Tuning an antibody against an acidic face of YoaZ

This site poses a problem of charge and shape. On the putative protease YoaZ from Dietzia, a small nonpolar patch lies among acidic side chains and exposed backbone. A binder must cover the patch while compensating any polar groups it takes away from water. Ours is an antibody Fv, with a heavy chain (HC) and a light chain (LC).

Target sequence: MRDIIIYATDTMADWEFAYLTTEVTRAERARPGRFCVRFAGADTGSIRTLGGLPLTPDLGLDEIDAASTAAFVLPGGDTYSEGHLDALSTVDRLIAEDVPIGAICGATFALARHGLLDSIAHTSNAPSFLLESGYDGGRHYRHVDAITDGGITTATGLRPIAFTAEILRAAGIFPDAYIDAWLELNSSASEKGFNAYMEQAQSFAQSAQ

Starting design: VH: EVKLLESGPGLVQPSQTLSLTCTVSGFSLTKHTISWVRQPPGKGLEWIAAIWEDGETYYNSALKSRLSINRDTSKSQVFLKMNSLQTEDTAIYFCTREVPVLGKTYWGPGTMVTVSS VL: DIQMTQSPPSLSASLGDKVTITCQASQDVDKDVAWYQQKPGKAPRQLIRYAKRLELGTPSRFSGSGSGRDFSFSISNVASEDIASYYCLQDYHGLTFGAGTKLEIK

A model of the two together, with the target as the first chain:
Amino acid sequence: MRDIIIYATDTMADWEFAYLTTEVTRAERARPGRFCVRFAGADTGSIRTLGGLPLTPDLGLDEIDAASTAAFVLPGGDTYSEGHLDALSTVDRLIAEDVPIGAICGATFALARHGLLDSIAHTSNAPSFLLESGYDGGRHYRHVDAITDGGITTATGLRPIAFTAEILRAAGIFPDAYIDAWLELNSSASEKGFNAYMEQAQSFAQSAQ
Amino acid sequence: EVKLLESGPGLVQPSQTLSLTCTVSGFSLTKHTISWVRQPPGKGLEWIAAIWEDGETYYNSALKSRLSINRDTSKSQVFLKMNSLQTEDTAIYFCTREVPVLGKTYWGPGTMVTVSS
Amino acid sequence: DIQMTQSPPSLSASLGDKVTITCQASQDVDKDVAWYQQKPGKAPRQLIRYAKRLELGTPSRFSGSGSGRDFSFSISNVASEDIASYYCLQDYHGLTFGAGTKLEIK
Repeated sequence: MRDIIIYATDTMADWEFAYLTTEVTRAERARPGRFCVRFAGADTGSIRTLGGLPLTPDLGLDEIDAASTAAFVLPGGDTYSEGHLDALSTVDRLIAEDVPIGAICGATFALARHGLLDSIAHTSNAPSFLLESGYDGGRHYRHVDAITDGGITTATGLRPIAFTAEILRAAGIFPDAYIDAWLELNSSASEKGFNAYMEQAQSFAQSAQ
Repeated sequence: EVKLLESGPGLVQPSQTLSLTCTVSGFSLTKHTISWVRQPPGKGLEWIAAIWEDGETYYNSALKSRLSINRDTSKSQVFLKMNSLQTEDTAIYFCTREVPVLGKTYWGPGTMVTVSS
Repeated sequence: DIQMTQSPPSLSASLGDKVTITCQASQDVDKDVAWYQQKPGKAPRQLIRYAKRLELGTPSRFSGSGSGRDFSFSISNVASEDIASYYCLQDYHGLTFGAGTKLEIK
């Protein structure tokens, strides 16, 4: 059993983590006992999402066990211009233990401010947004929806589907062919994409491990 | 938790071969560079060898003819051999792991090697 | 290979002083310089990464600067626990340590 851990903080953007938590839940319905979604906060006090939903973290950041963590994901929010030191310390610790990291939207600013994007390929909402952090990684900025480099996935907040696909791949939730079909369907909404996805979903459910 | 732990013979005689082992945990050898660094008593730090994530090996040019580094990724171990030991090879030997995205290097506690008759 | 020329080899300071240590690389190493503290009998501890970024847990009285070939490391308000040897390290191409600077309190 390995955890997909979502950083819970006030103003976290609902749409940026909801695709991921949904697809992990679907994976567990098909092949139980592999993954669990958990929310971790600076403490276990209730927070309110950007969409206004109350959420109580399952654990503190200091309680995260890297050996049982498949990915640590930071949704965007409105408070990343400063602070979040416990979360950034947790990111450093989890990187050191080879745990995949995801950051989307405003969370990419926190990583930039912390120096983690200076030497790896990355993306965000816009190059100018990250340059305001004072980071040194501008030459590594890529104009794409999402990208993974150095064990860190980054994405624009406008592309949660692409972000989710990268996290699913990094955490090993589904085979690559499944993830490719899922991404195509959710990006195009075509009947061809739907049929390709349903074939993958059916095959995944039938392949006992 | 990232850990590196060196082990070795402690006392060896001149002209013999030193064999050191670095046992690691908390990360995969196939994803990271491991280096050996030594420090003679009262002196500075000297890098001696590295094995990269892909298995490529690199050596300090002054010592290269006497060194070999290899690993067993299934046992999470890195091995250093140094031939033709001399008394000036007396040092604490450290294994280290580099994490470029963090700009950080992790160190073991070191193992003392004394080369003496 | 890249050489790191560190100076001075030793410093004597009073409590509360500001001290500065320099390293010069034999070629451009971008910002790929770290600063280490080593107390007797202990493994080196990294204080600064990327020339200027403090490691989490490093007191703010420590600072670093520089890029390319010229780097400096400073301790403001020197305290008794700062008695140690200090090393620069380049990791741009291979690893090369400076010769070290021993800090003593007079």

Numbering is sequential along each chain. Binder residues are marked HC or LC, and unmarked residues belong to the target. Initially the HC sits over I95, A96 and D98, while the LC reaches toward D118 and D136. All structures and outcomes here are computational predictions, untested by experiment.

1. The first trial changes E to D at HC position 56. On this prediction, binding would be about the same. Neither acid makes steady contact with the target, so shortening the side chain plausibly matters little. The starting design remains the current lead.

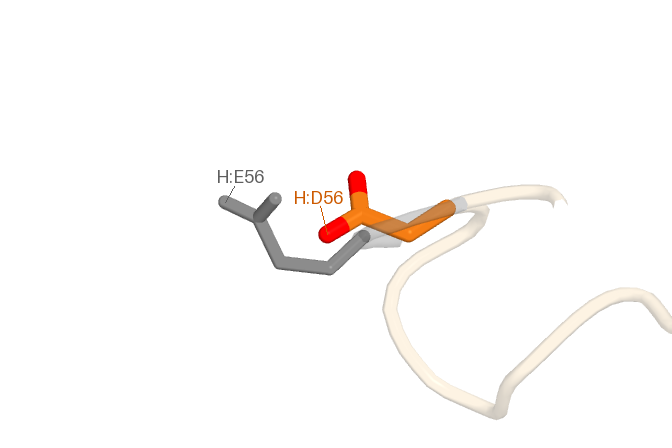
E to D at HC position 56, with the old side chain gray and the new orange; target residues, blue in these close-ups, are too distant to appear. Each close-up shows one of several predicted models, with close polar atoms joined by dashes; a bond that most other predictions lack is treated as absent in the text.

2. Carrying F to N at HC position 27, the binder is predicted to bind more weakly. Phenylalanine only grazes A96 and D98, and asparagine has no steady contact. HC V2 gains a backbone hydrogen bond to E97, but HC S28 loses its own to D98, suggesting that the ring helps position the loop. The edit is dropped.

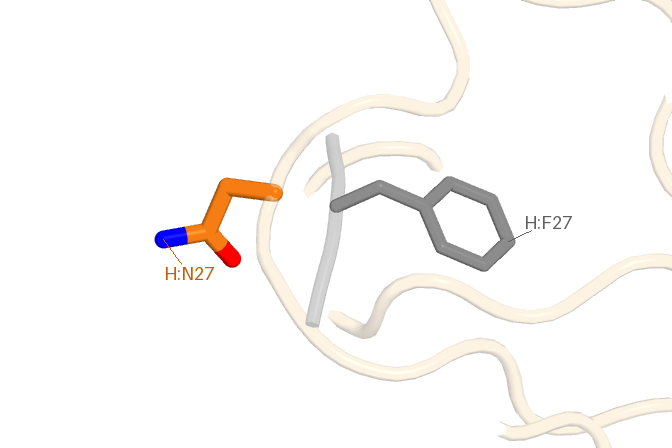
F to N at HC position 27, with the old binder overlaid on the new pose and no target residue near enough to draw.

3. When introduced into this binder, R to M at HC position 97 is predicted to impair binding. Arginine hydrogen-bonds to the A96 backbone and forms a salt bridge with D98. Methionine can do neither, and new packing of HC K31 on D98 apparently cannot compensate. Arginine stays.

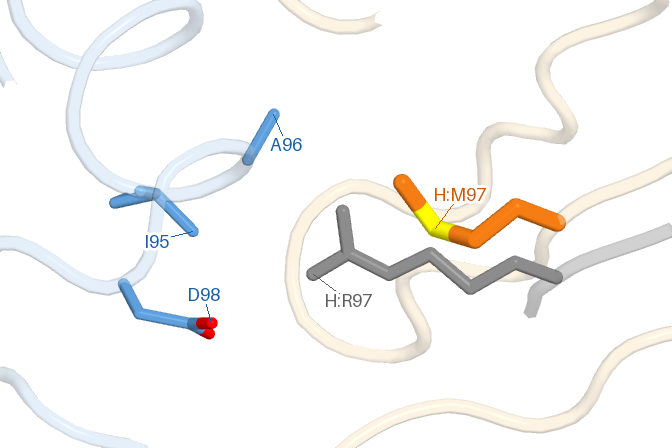
R to M at HC position 97, beside target I95, A96 and D98.

4. This trial combines S to R at HC position 28, R to K at HC 97, R to H at LC 53 and L to D at LC 56. Modelled binding is weaker. Salt bridges to D98 and D118 disappear, and LC D56 replaces packing on S89 and H114 with a negative charge near D92. Any of these could contribute, and none of the edits is kept.

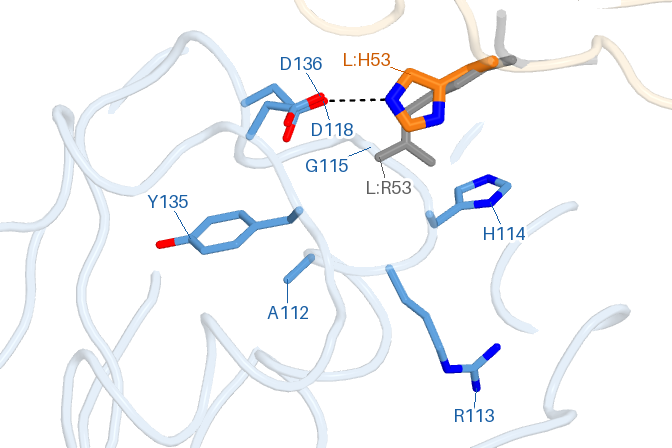
R to H at LC position 53, near target R113, H114, G115 and D118.

5. With S to N at HC position 28 and R to N at LC 53, predicted binding is essentially unchanged. HC N28 preserves the backbone bond to D98. LC N53 abandons R113, G115 and D118, but LC K31 picks up a salt bridge to D118, perhaps covering the loss. The current lead stands.

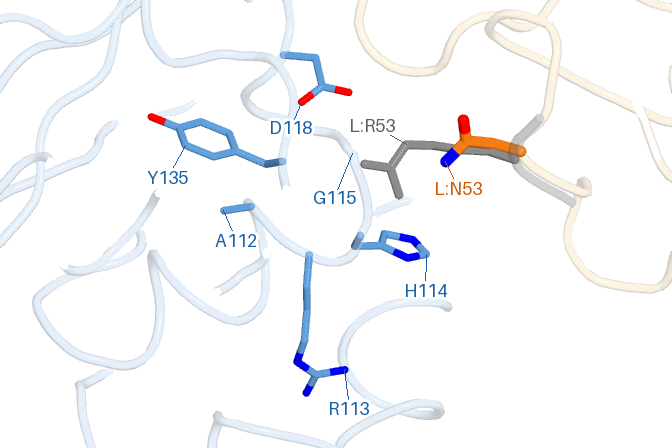
R to N at LC position 53, near target R113, G115 and D118.

6. Introducing K to R at both HC position 104 and LC position 52 is predicted to improve binding. HC R104 packs and pairs with D92, where lysine had no steady contact. LC R52 retains the D136 salt bridge and adds a hydrogen bond to the G134 backbone. Arginine's broad guanidinium group can serve several acceptors, which may explain the gain, though neither edit is isolated. This becomes the current lead.

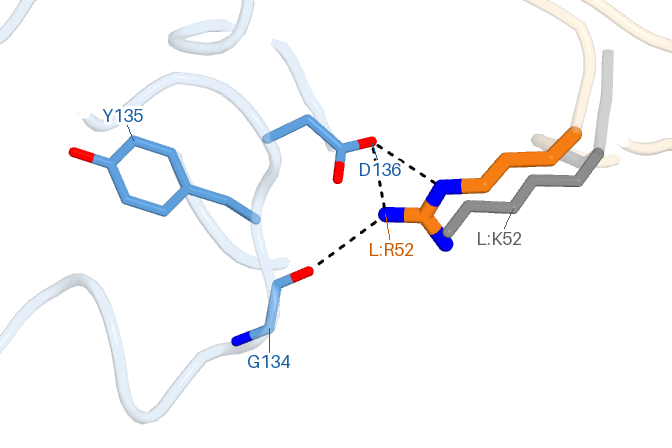
K to R at LC position 52, beside target G134, Y135 and D136.

7. Next come S to K at HC position 28, Y to Q at LC 50, R to K at LC 52 and L to Q at LC 56. On this prediction, they would weaken binding. The glutamines bond to the G115 backbone and S89. However, LC K52 loses G134 and merely brushes D136, LC K31 moves from D136 to D118, and HC L102 leaves A96. These losses probably outweigh the gains, and the set is discarded.

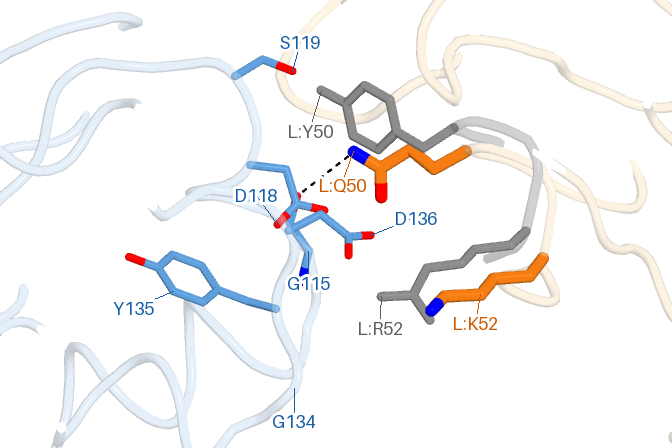
R to K at LC position 52 and Y to Q at LC 50, near target G115, G134 and D136.

8. Carrying H to N at HC position 32, L to F at HC 102, Y to R at HC 106 and R to G at LC 52, the binder is predicted to be greatly impaired. The original residues engage D98, the I95 and A96 patch, and D136. The variant cannot be placed reliably, so the damage cannot be traced to one edit. All are dropped.

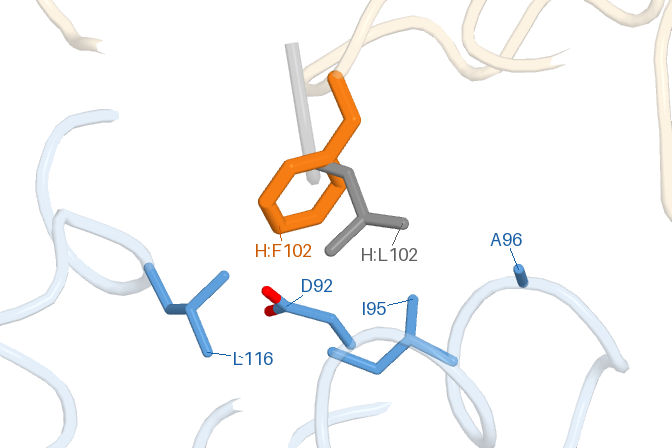
L to F at HC position 102, overlaid on the earlier pose near target D92, I95, A96 and L116.

9. Together, S to P at HC position 28 and I to M at HC 34 are predicted to impair binding severely. Proline packs on D98 but loses the backbone hydrogen bond; it lacks an amide hydrogen and may also distort the loop. HC 34 has no steady contact either way, though an internal effect is possible. Neither edit is kept.

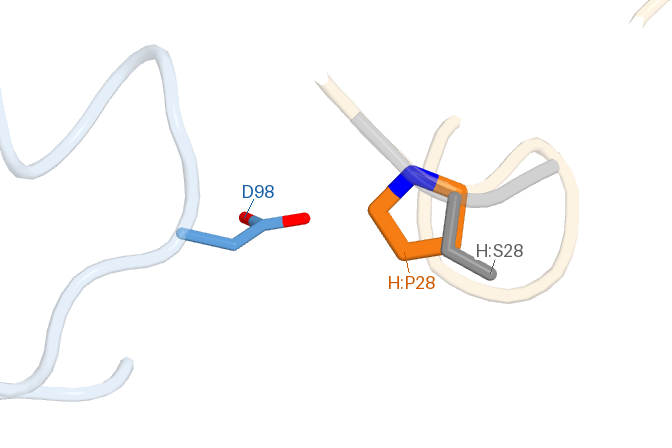
S to P at HC position 28, beside target D98.

10. This trial changes S to I at HC position 28. The calculation indicates stronger binding. Isoleucine keeps the backbone bond to D98 and adds packing against it, while LC Y50 gains a hydrogen bond to S119. Even an acidic residue offers carbon surface, and covering it likely helps. The edit joins the current lead.

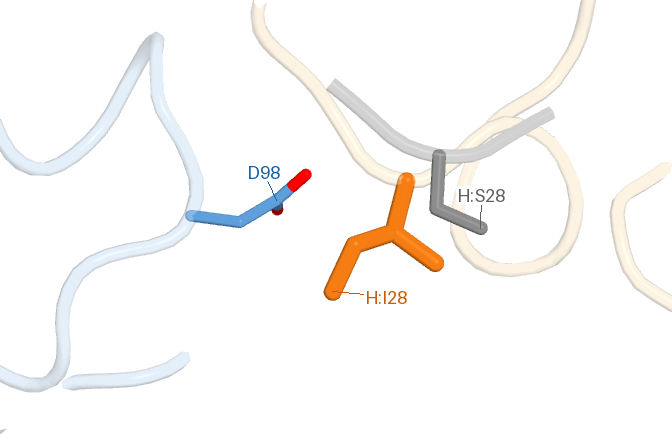
S to I at HC position 28, beside target D98.

11. With W to D at HC position 52, T to I at HC 105, K to R at LC 31 and E to I at LC 55, the binder improves in predicted binding. Only LC 31 steadily touches the target, keeping its hold on D136 but now approaching the like-charged R139. HC R104 also loses D92. The contacts do not explain the gain, and all four edits go forward.

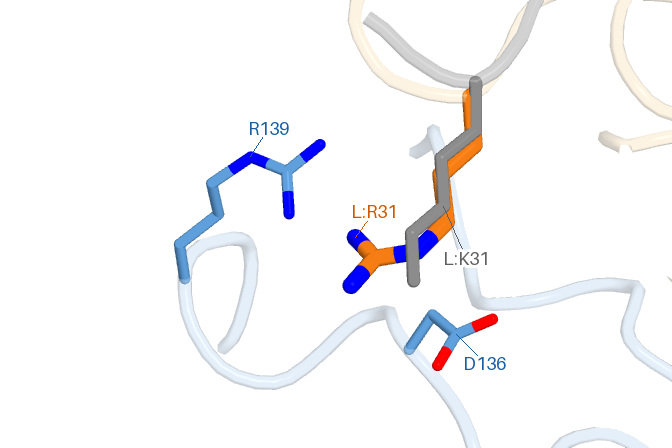
K to R at LC position 31, near target D136 and R139.

12. Introducing I to K at HC position 28, R to Y at LC 53, I to M at LC 55 and D to S at LC 91 is predicted to impair binding. HC K28 forfeits packing on D98. LC Y53 packs on H114, G115 and D118, but trades the D118 salt bridge for a hydrogen bond and loses R113. The other positions make no steady contact. The cause is unresolved, and the current lead stays.

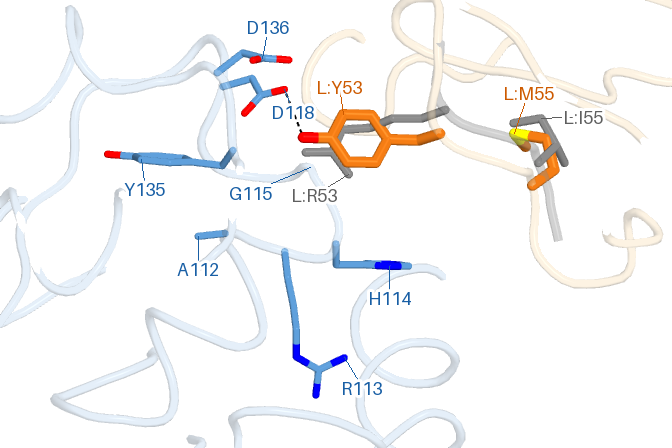
R to Y at LC position 53 and I to M at LC 55, near target H114, G115 and D118.

13. This trial combines I to K at HC position 28, D to N at HC 52, V to T at HC 99 and H to D at LC 93. Modelled binding would be little different. HC 28 releases D98, and HC E1, V2 and H32 lose contacts. Meanwhile HC R97 pairs with D98, HC P100 packs on G150 and HC I105 on A96. The exchanges seem to balance, and nothing is adopted.

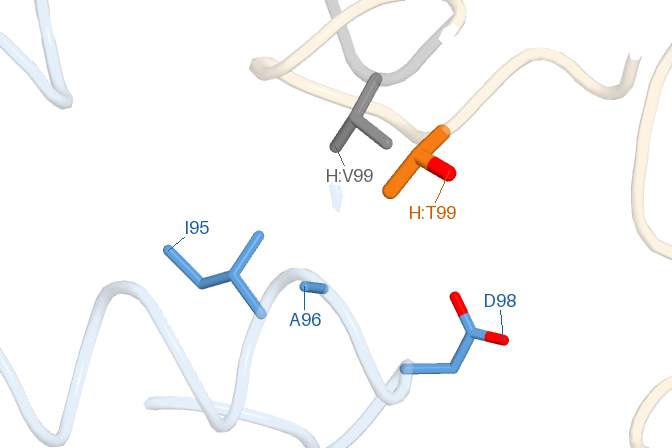
V to T at HC position 99, near target I95, A96 and D98.

14. Carrying only Y to Q at LC position 50, the binder is about unchanged in predicted binding. A hydrogen bond to S119 gives way to one with the G115 backbone, apparently an even trade. This edit alone is therefore unlikely to explain trial 7. Tyrosine stays.

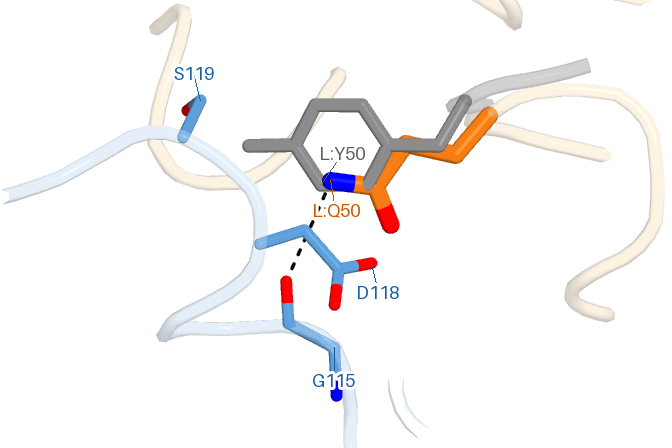
Y to Q at LC position 50, near target G115, D118 and S119.

15. When introduced together, K to Y at HC position 31 and Y to Q at LC 50 have little predicted effect on binding. LC Q50 makes the same exchange, and HC Y31 packs on D98, which lysine only skimmed. Extra packing there evidently need not help. Neither edit is kept.

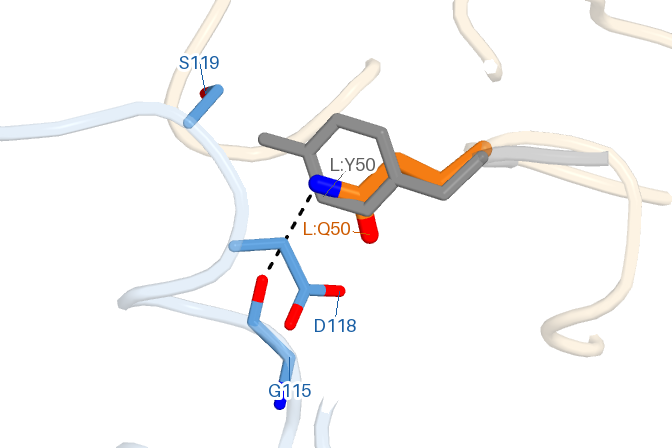
Y to Q at LC position 50 in this variant, near target G115, D118 and S119.

16. Here the edits are R to Y at HC position 97, L to K at HC 102, Y to L at HC 106 and R to Y at LC 52. On this prediction, binding would be far weaker. No dependable pose emerges. Replacing the residues that hold A96 and putting a charge against the nonpolar patch are plausible causes, but cannot be separated from the change facing D136. The set is discarded.

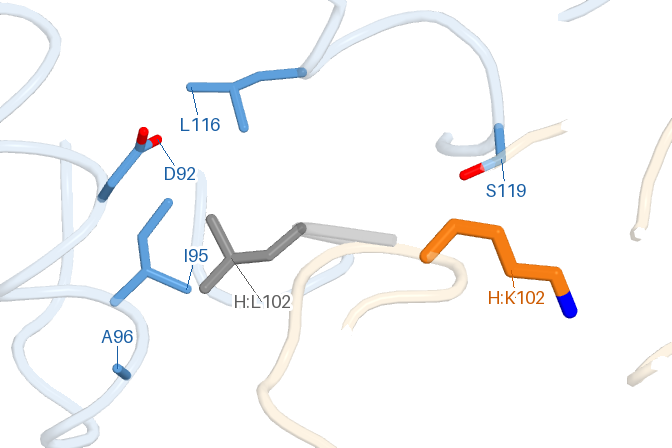
L to K at HC position 102, overlaid on the earlier pose near target D92, I95 and A96.

17. With Y to R at LC position 50 and R to S at LC 52, the binder is expected to bind about as well as the current lead. LC S52 releases G134 and D136, while LC R50 gives up S119 and forms salt bridges with D118 and D136. The positive charge seems able to work from either position. The current lead is retained.

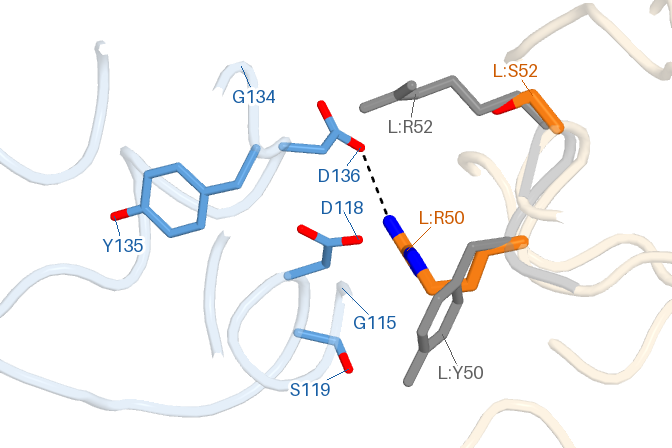
Y to R at LC position 50 and R to S at LC 52, near target D118, G134 and D136.

The best design comes from trial 11 and carries the edits of trials 6, 10 and 11. It is predicted to bind far better than the start, with a confidently modelled interface.

Final design: VH: EVKLLESGPGLVQPSQTLSLTCTVSGFILTKHTISWVRQPPGKGLEWIAAIDEDGETYYNSALKSRLSINRDTSKSQVFLKMNSLQTEDTAIYFCTREVPVLGRIYWGPGTMVTVSS VL: DIQMTQSPPSLSASLGDKVTITCQASQDVDRDVAWYQQKPGKAPRQLIRYARRLILGTPSRFSGSGSGRDFSFSISNVASEDIASYYCLQDYHGLTFGAGTKLEIK

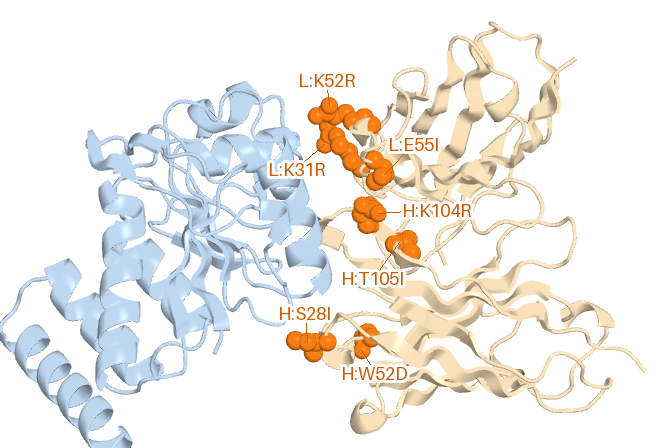
The final complex, with the target pale blue, the binder pale orange and side chains that differ from the start as orange spheres.

For this target, the predictions favor nonpolar cover on I95 and A96, surrounded by polar partners. HC L102 covers that patch, with HC V2 and Y106 on A96 and HC V101 on I120. HC 97 favors arginine, bonding to the A96 backbone. D98 is served by HC H32 and by isoleucine at HC 28, which combines packing with a backbone bond, and HC F27 appears to support that loop.

On the LC side, the predictions favor positive charge facing D118 and D136, supplied by arginines at LC 31, 52 and 53, although neighbors can apparently substitute. LC D30 pairs with R139, and LC 50 accepts tyrosine or glutamine as a hydrogen-bonding partner.

They argue against asparagine at HC 27 and methionine at HC 97. Less certainly, since these edits came in groups, they discourage proline at HC 28, an acid at LC 56 near D92, and replacing HC L102 and Y106 together.